Engineer: The target is an S-protein homolog from Cucurbitaceae: MASNNGKIKSQETGPELPKPHEPLVTFHKFNIRIYNELQMYLLDSHCYSKDDDLGTKVLYPNDEQSWSFRGNWLGTTNFHCKLEWENGYLEFDAFSNDVKFLTNFCAKSSCCWSARQDGVYLTNQNGQVVFNQNWEMIRT

The starting design is a 75-residue minibinder: NGWTPEQTRAFLQRNIAKVRDKLRQMREALAETKGKLAAGIGSPEGNRAVIRFHREVIAEHEALLAQLLAELAAV

This is the structural model for those sequences.
């Protein structure tokens, strides 16, 4: 049997494509939460970033999906979400490094989205759940 | 290596500029929110949360800026 040799000298001295600011440069930790507030409909949620694909989750009424990550202030740390249910579809950025977005909606380090039958909502820094945008129709 | 010193400098300079712009925006937002808190506009709890958030994120960006400047000096 051959050991494919686990450890190698770290030869990361090649091109310094951004020397990963390895965990040493800790960026702020955020949580994203997607609530299904549809009355009697399942919600399909597929959220992903450049580095993480969360896959499709099926949310029952009043269930949520949540996850945490550390933002990358230099890169484009975005989470893009595709939400779909019987009467609606939407693609949107559930997280971005935009200062105005973070100030208004993620200041407790948590960005809270709610799917309702009349649209997608976000909780602001005052605890109010405010309308963000309409569903699009899947067809026609 | 894949990057020349010139490419490395350009990369660092672009990111330094991005961090400085973010710091400017965050400092403006912090000052605005402090004003709202003092004037009793909006939710006190909400405004304090925004102030706390921006202080933390500003500190993170200041540390990042210092690191980028040190890296630039070492090119």
């Amino acid at each position: 049997m051959a050991s494919n040799n686990g450890k190698i000298k770290s030869q990361e001295t090649g091109p310094e494509l951004p020397k990963p600011h390895e965990p040493l440069v800790t960026f702020h930790k955020f949580n994203i939460r997607i609530y299904n507030e549809l009355q009697m409909y399942l919600l399909d949620s597929h959220c992903y970033s450049k580095d993480d694909d969360l896959g499709t989750k099926v949310l029952y009424p009043n269930d949520e999906q949540s996850w945490s990550f550390r933002g990358n202030w230099l890169g484009t740390t975005n989470f893009h979400c595709k939400l779909e249910w019987e009467n609606g579809y939407l693609e949107f950025d559930a997280f971005s490094n935009d200062v105005k977005f973070l100030t208004n909606f993620c200041a407790k380090s948590s960005c809270c989205w709610s799917a309702r039958q009349d649209g997608v909502y976000l909780t602001n820094q005052n605890g109010q759940v405010v309308f963000n945008q309409n569903w699009e129709m899947i067809r026609t | 290596n894949g990057w020349t010193p010139e490419q490395t400098r350009a990369f660092l300079q672009r990111n330094i500029a991005k961090v400085r712009d973010k710091l400017r925006q965050m400092r403006e937002a912090l000052a605005e929110t402090k004003g709202k808190l003092a004037a009793g506009i909006g939710s006190p709890e909400g405004n304090r949360a925004v102030i706390r958030f921006h202080r933390e994120v500003i500190a993170e960006h200041e540390a990042l800026l210092a690191q980028l400047l040190a890296e630039l000096a070492a090119v």

How does it sit?

Analyst: The structures and binding effects are all computed and would need experiments to confirm them. Two binder helices lie against a surface made mostly of target loops. On helix 2, Phe53 sits among the target's His28, Phe30, Leu102 and Ala107, while Glu60 hydrogen-bonds to the His28 backbone and His54 to Thr103. On helix 1, Gln25 and Met26 rest against target Val99, and Lys22 hydrogen-bonds to the backbone of target Asn97.

Engineer: Each step alters the best binder so far, the parent sequence. What does Ala49Asp do?

Analyst: It ranks better and is carried forward. Alanine on helix 2 simply rests against target Lys108. Aspartate keeps that contact and adds a salt bridge to the positively charged lysine, which probably explains the gain.

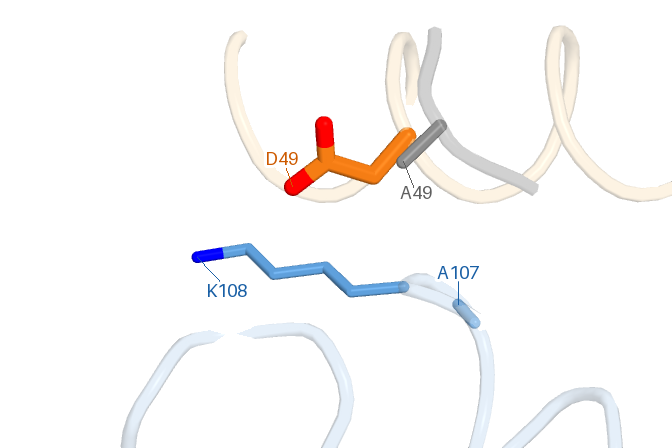
Ala49Asp beside target Ala107 and Lys108, with the old side chain gray, the new one orange and target residues blue. The close-ups each come from a single predicted structure, whose polar contacts are dashed; the text counts only contacts that most of the models share.

Engineer: With Asp49 in place, what about Phe53Ala?

Analyst: It is a far poorer predicted binder. The phenylalanine ring touches target His28, Phe30, Leu102 and Ala107, whereas the alanine variant cannot be placed reliably. A lone methyl group presumably leaves this largely hydrophobic pocket unfilled.

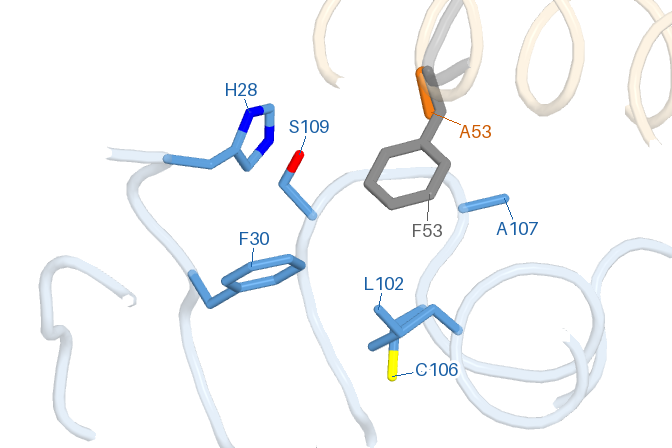
Phe53Ala laid onto the parent's pose, near target His28, Phe30, Leu102 and Ala107.

Engineer: And Glu60Thr, further along helix 2?

Analyst: That ranks far worse. In the parent sequence, glutamate lies against target Phe27 and His28 and hydrogen-bonds to His28 and Trp73. The variant has no dependable pose, and threonine is probably too short to reach those partners.

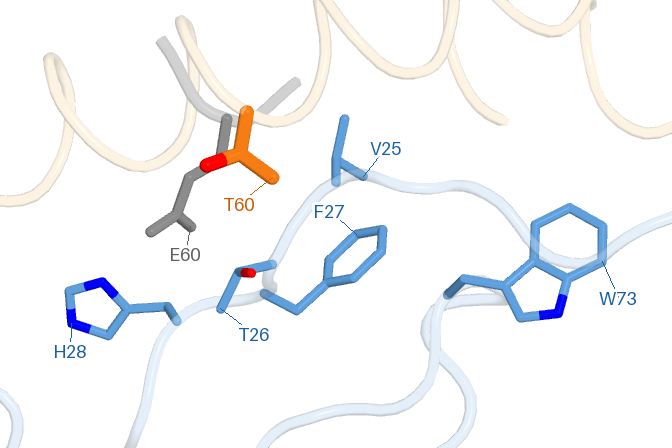
Glu60Thr with target Phe27, His28 and Trp73.

Engineer: How does Ala29Ser fare on helix 1?

Analyst: It is inferior by the score. Either residue only grazes target Thr103, and binder Glu56 gains contact with target His28, so the contacts don't explain the drop. Serine's weaker tendency to form a helix may contribute.

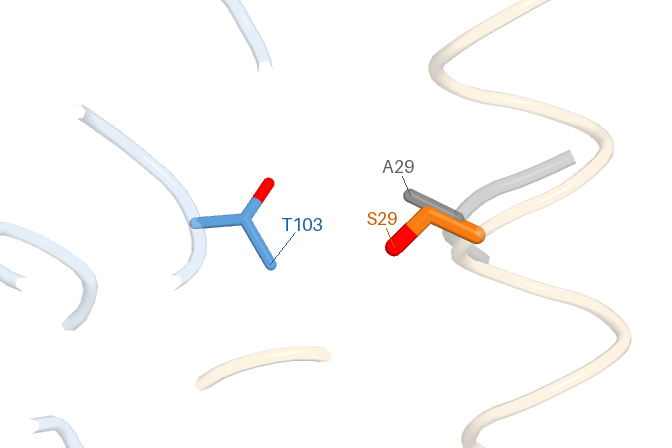
Ala29Ser near target Thr103.

Engineer: What happens with Phe53Val?

Analyst: The design ranks far worse. No trustworthy arrangement replaces the ring's fit against target His28, Phe30, Leu102 and Ala107. Valine is hydrophobic, but its short, branched side chain likely cannot span the pocket.

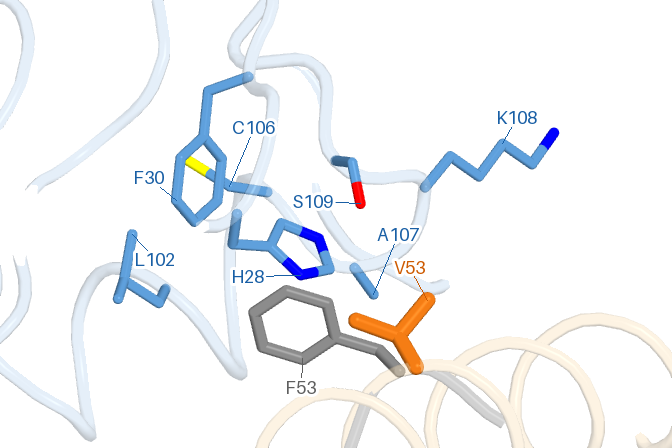
Phe53Val laid onto the parent's pose, with target His28, Phe30, Leu102 and Ala107.

Engineer: And the replacement Val19Ile?

Analyst: It gives a poorer predicted binder. Valine on helix 1 just brushes target Leu74, while isoleucine, though larger, holds no consistent target contact. Binder Glu56 again picks up target His28. These small differences leave the cause unclear.

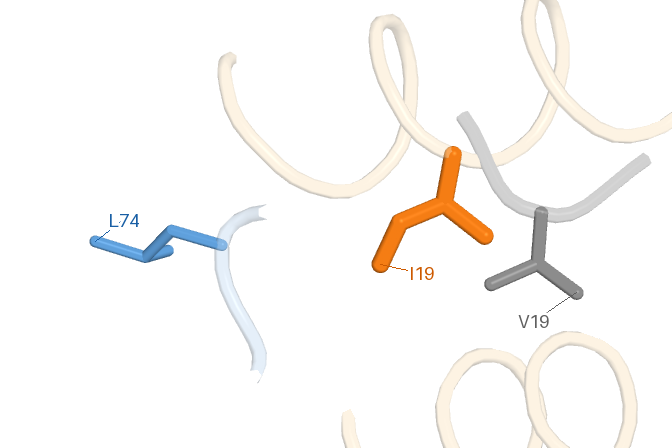
Val19Ile near target Leu74.

Engineer: Where does Phe53Met land?

Analyst: It is far inferior by the score. Methionine keeps the contact with target Leu102 but loses His28, Phe30 and Ala107. Binder Asp49 now touches Ala107, without making up the difference. A flexible chain seems a poor substitute for a broad, flat ring beside the target's aromatic residues.

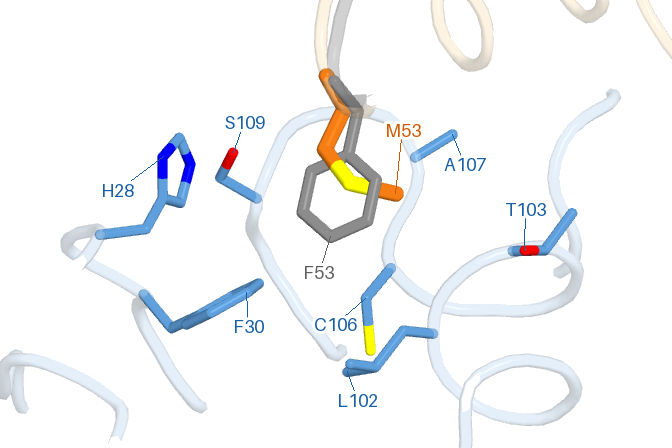
Phe53Met among target His28, Phe30, Leu102 and Ala107.

Engineer: What about Phe53Leu?

Analyst: This too is a far poorer predicted binder, with no reliable pose in which to trace the ring's former contacts. Leucine is bulky and nonpolar, so the result suggests that the pocket depends on shape or aromatic character as well as hydrophobicity.

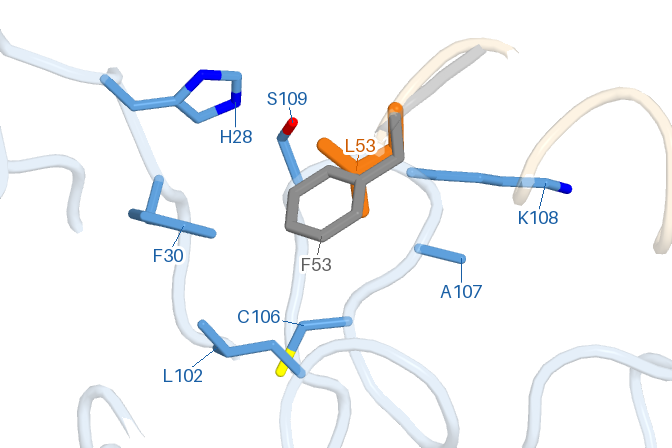
Phe53Leu laid onto the parent's pose, beside target His28, Phe30, Leu102 and Ala107.

Engineer: How does Asp49Pro compare with the parent sequence?

Analyst: It ranks far worse, so Asp49 stays. Proline removes the charge that pairs with target Lys108, and the binder's placement becomes uncertain. It also lacks the backbone hydrogen used in helical bonding and may distort helix 2.

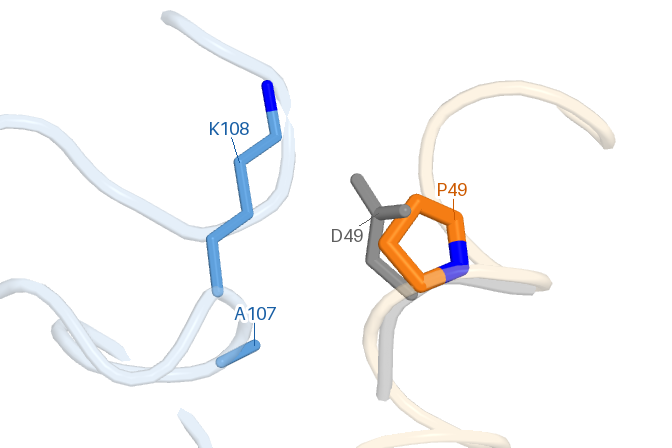
Asp49Pro laid onto the parent's pose, near target Ala107 and Lys108.

Engineer: What comes of Glu60Met?

Analyst: A far poorer predicted binder, with no well-defined placement. Methionine has roughly glutamate's reach but lacks the carboxylate that accepts hydrogen bonds from target His28 and Trp73. Together with the threonine result, this suggests that the position needs both length and polarity.

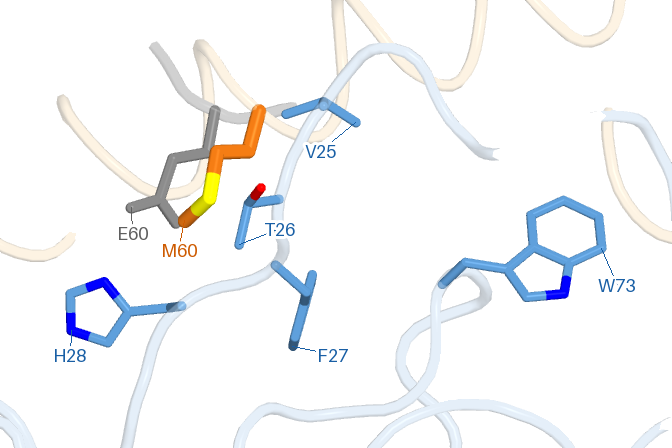
Glu60Met with target Phe27, His28 and Trp73.

Engineer: And Glu56Arg, one helical turn away?

Analyst: By the score it is far inferior. Glutamate only skims target His28, and arginine makes fuller contact with it, so lost packing is not the explanation. Reversing the charge may be unfavorable here, though the contacts don't establish that.

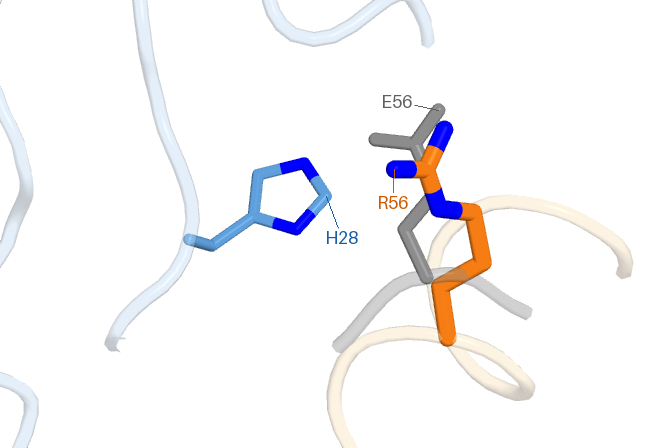
Glu56Arg beside target His28.

Engineer: What does Phe53Thr give?

Analyst: It ranks far worse. The packing against target His28, Phe30, Leu102 and Ala107 gives way to an uncertain pose. Small and partly polar, threonine probably offers too little nonpolar surface for this pocket.

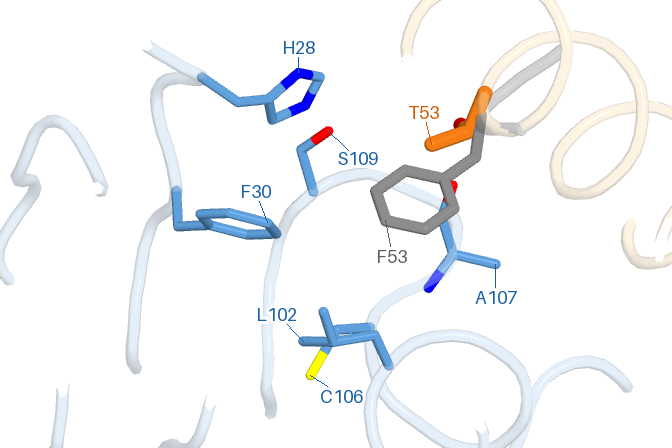
Phe53Thr laid onto the parent's pose, among target His28, Phe30, Leu102 and Ala107.

Engineer: Back on helix 1, how does Met26Phe do?

Analyst: It is a better predicted binder, and Phe26 joins Asp49 in the parent sequence. Both side chains lie against target Val99. Elsewhere, binder Asn15 gains contact with target Trp73, and binder Glu56 with target His28. The rigid ring may cover the valine more snugly or help seat the helices.

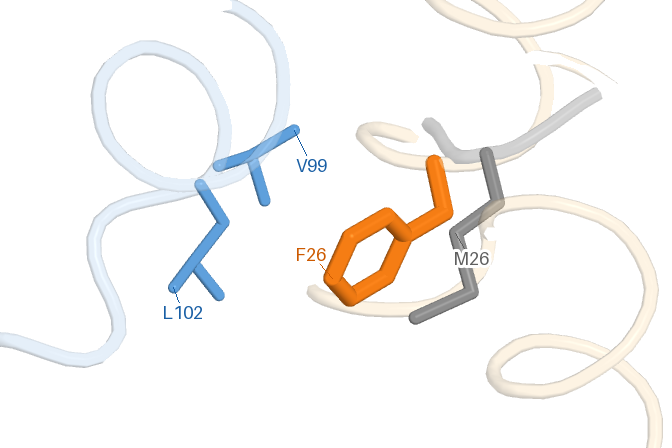
Met26Phe near target Val99 and Leu102.

Engineer: What follows from Phe11Val on that background?

Analyst: It is superior by the score and is kept. Phenylalanine on helix 1 leans on target Trp73, whereas valine has no lasting target contact, and the binder shifts. Binder Asn15 moves from Trp73 to target Leu74, while binder Val57 gains packing with Trp73 and binder Glu60 a hydrogen bond to it. Removing the ring may let helix 2 engage that tryptophan more fully.

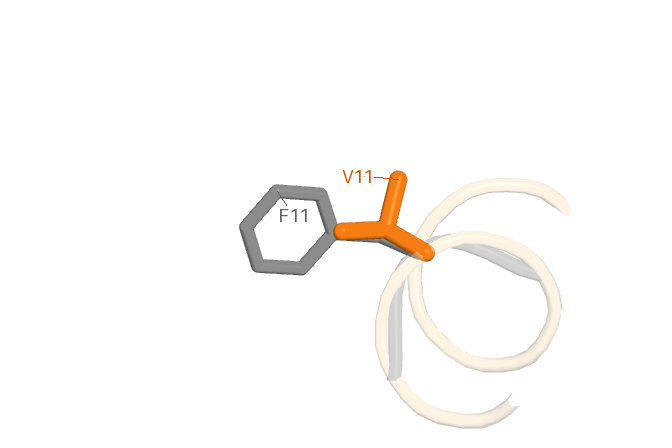
Phe11Val with the old binder laid onto the new pose and no target residue close enough to draw.

Engineer: The parent sequence now carries Val11, Phe26 and Asp49. What about Leu64Met?

Analyst: That step ranks worse. Leucine on helix 2 touches target Val25 and Leu74. With methionine the pose shifts, and the side chain meets Pro23, Phe27 and Trp73 instead. Leucine's compact branching may suit the parent's arrangement better than a more flexible chain does.

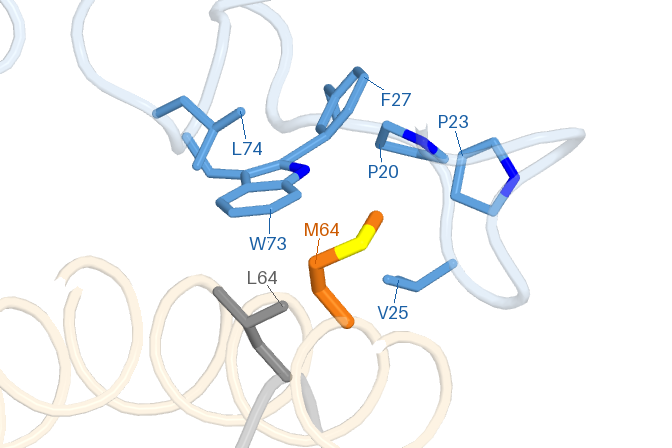
Leu64Met with target Pro23, Val25, Phe27, Trp73 and Leu74.

Engineer: How does Val50Phe turn out?

Analyst: It is a far poorer predicted binder. The ring, on helix 2, keeps valine's contacts with target Ala107 and Gln125 and adds Thr103. Binder Lys22 gains target Val99, but Ser43 in the binder's loop loses target Asn126. The extra bulk may crowd this end of the interface.

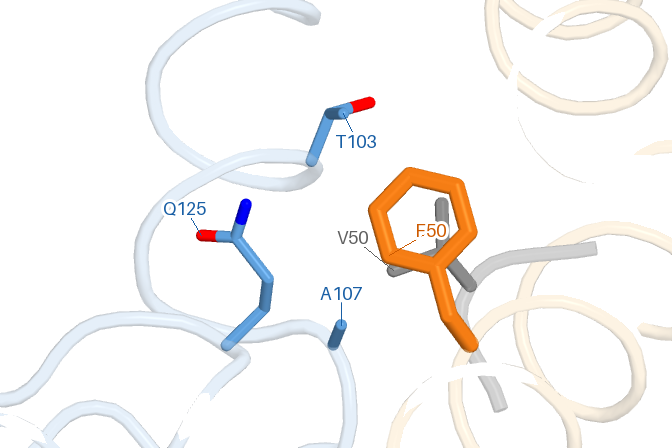
Val50Phe among target Thr103, Ala107 and Gln125.

Engineer: And Gln25Phe?

Analyst: It comes out far inferior by the score. Either residue touches target Val99 from helix 1, but the binder shifts. Its Glu60 loses hydrogen bonds to target His28 and Trp73, and its Val57 leaves Trp73, although its Leu64 gains target Phe27. Accommodating the ring seems to cost interactions on the other helix.

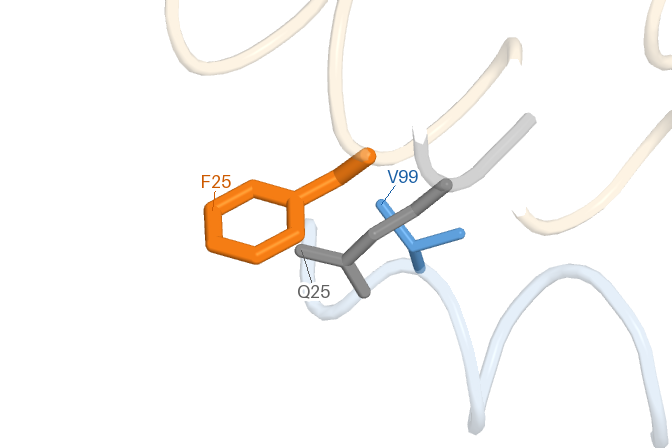
Gln25Phe beside target Val99.

Engineer: What is the effect of His61Asn?

Analyst: It ranks worse. Histidine on helix 2 rests against target Trp73, while the smaller asparagine keeps no stable target contact. Binder Val57 and Glu60 also lose their interactions with Trp73, and binder Leu64 moves from target Leu74 to Trp73. The histidine ring plausibly helps hold the tryptophan where its neighbors can reach it.

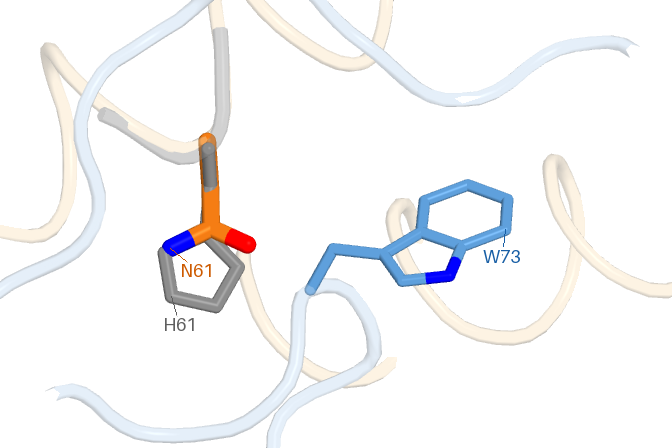
His61Asn beside target Trp73.

Engineer: Which design ranks best overall?

Analyst: The one combining Ala49Asp, Met26Phe and Phe11Val, a far better predicted binder than the start, with a confidently modelled interface. Its sequence is: NGWTPEQTRAVLQRNIAKVRDKLRQFREALAETKGKLAAGIGSPEGNRDVIRFHREVIAEHEALLAQLLAELAAV

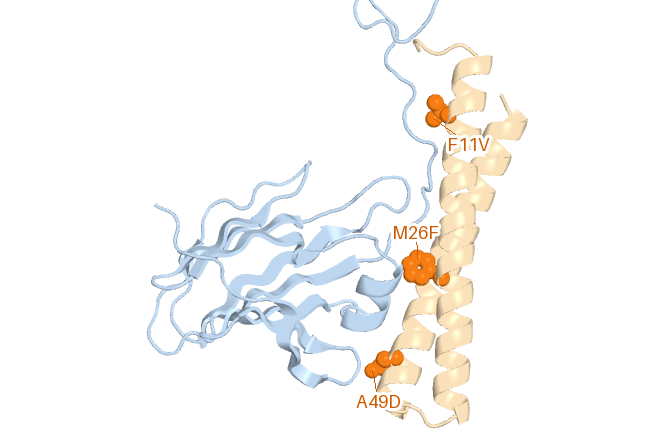
The whole final complex, with the target pale blue, the binder pale orange and side chains that differ from the start as orange spheres.

Engineer: What does this target want from a binder?

Analyst: The predictions favor an interface carried mainly by helix 2. Binder position 53 needs phenylalanine for the pocket formed by target His28, Phe30, Leu102 and Ala107, and position 60 needs glutamate to hydrogen-bond with His28 and Trp73. Aspartate at 49 complements target Lys108. Around these, the preferred residues are a compact valine at 50, histidine at 61 against target Trp73, and leucine at 64 against target Val25 and Leu74.

On helix 1, the predictions favor phenylalanine at 26 and glutamine at 25 beside target Val99, with valine at 11 and 19 and alanine at 29. They argue against trading the ring at 53 for a smaller or more flexible side chain, removing the carboxylate at 60, or placing proline at 49 or arginine at 56. Aromatic bulk depends on location: phenylalanine is favored at 26 and 53, and best avoided at 11, 25 and 50.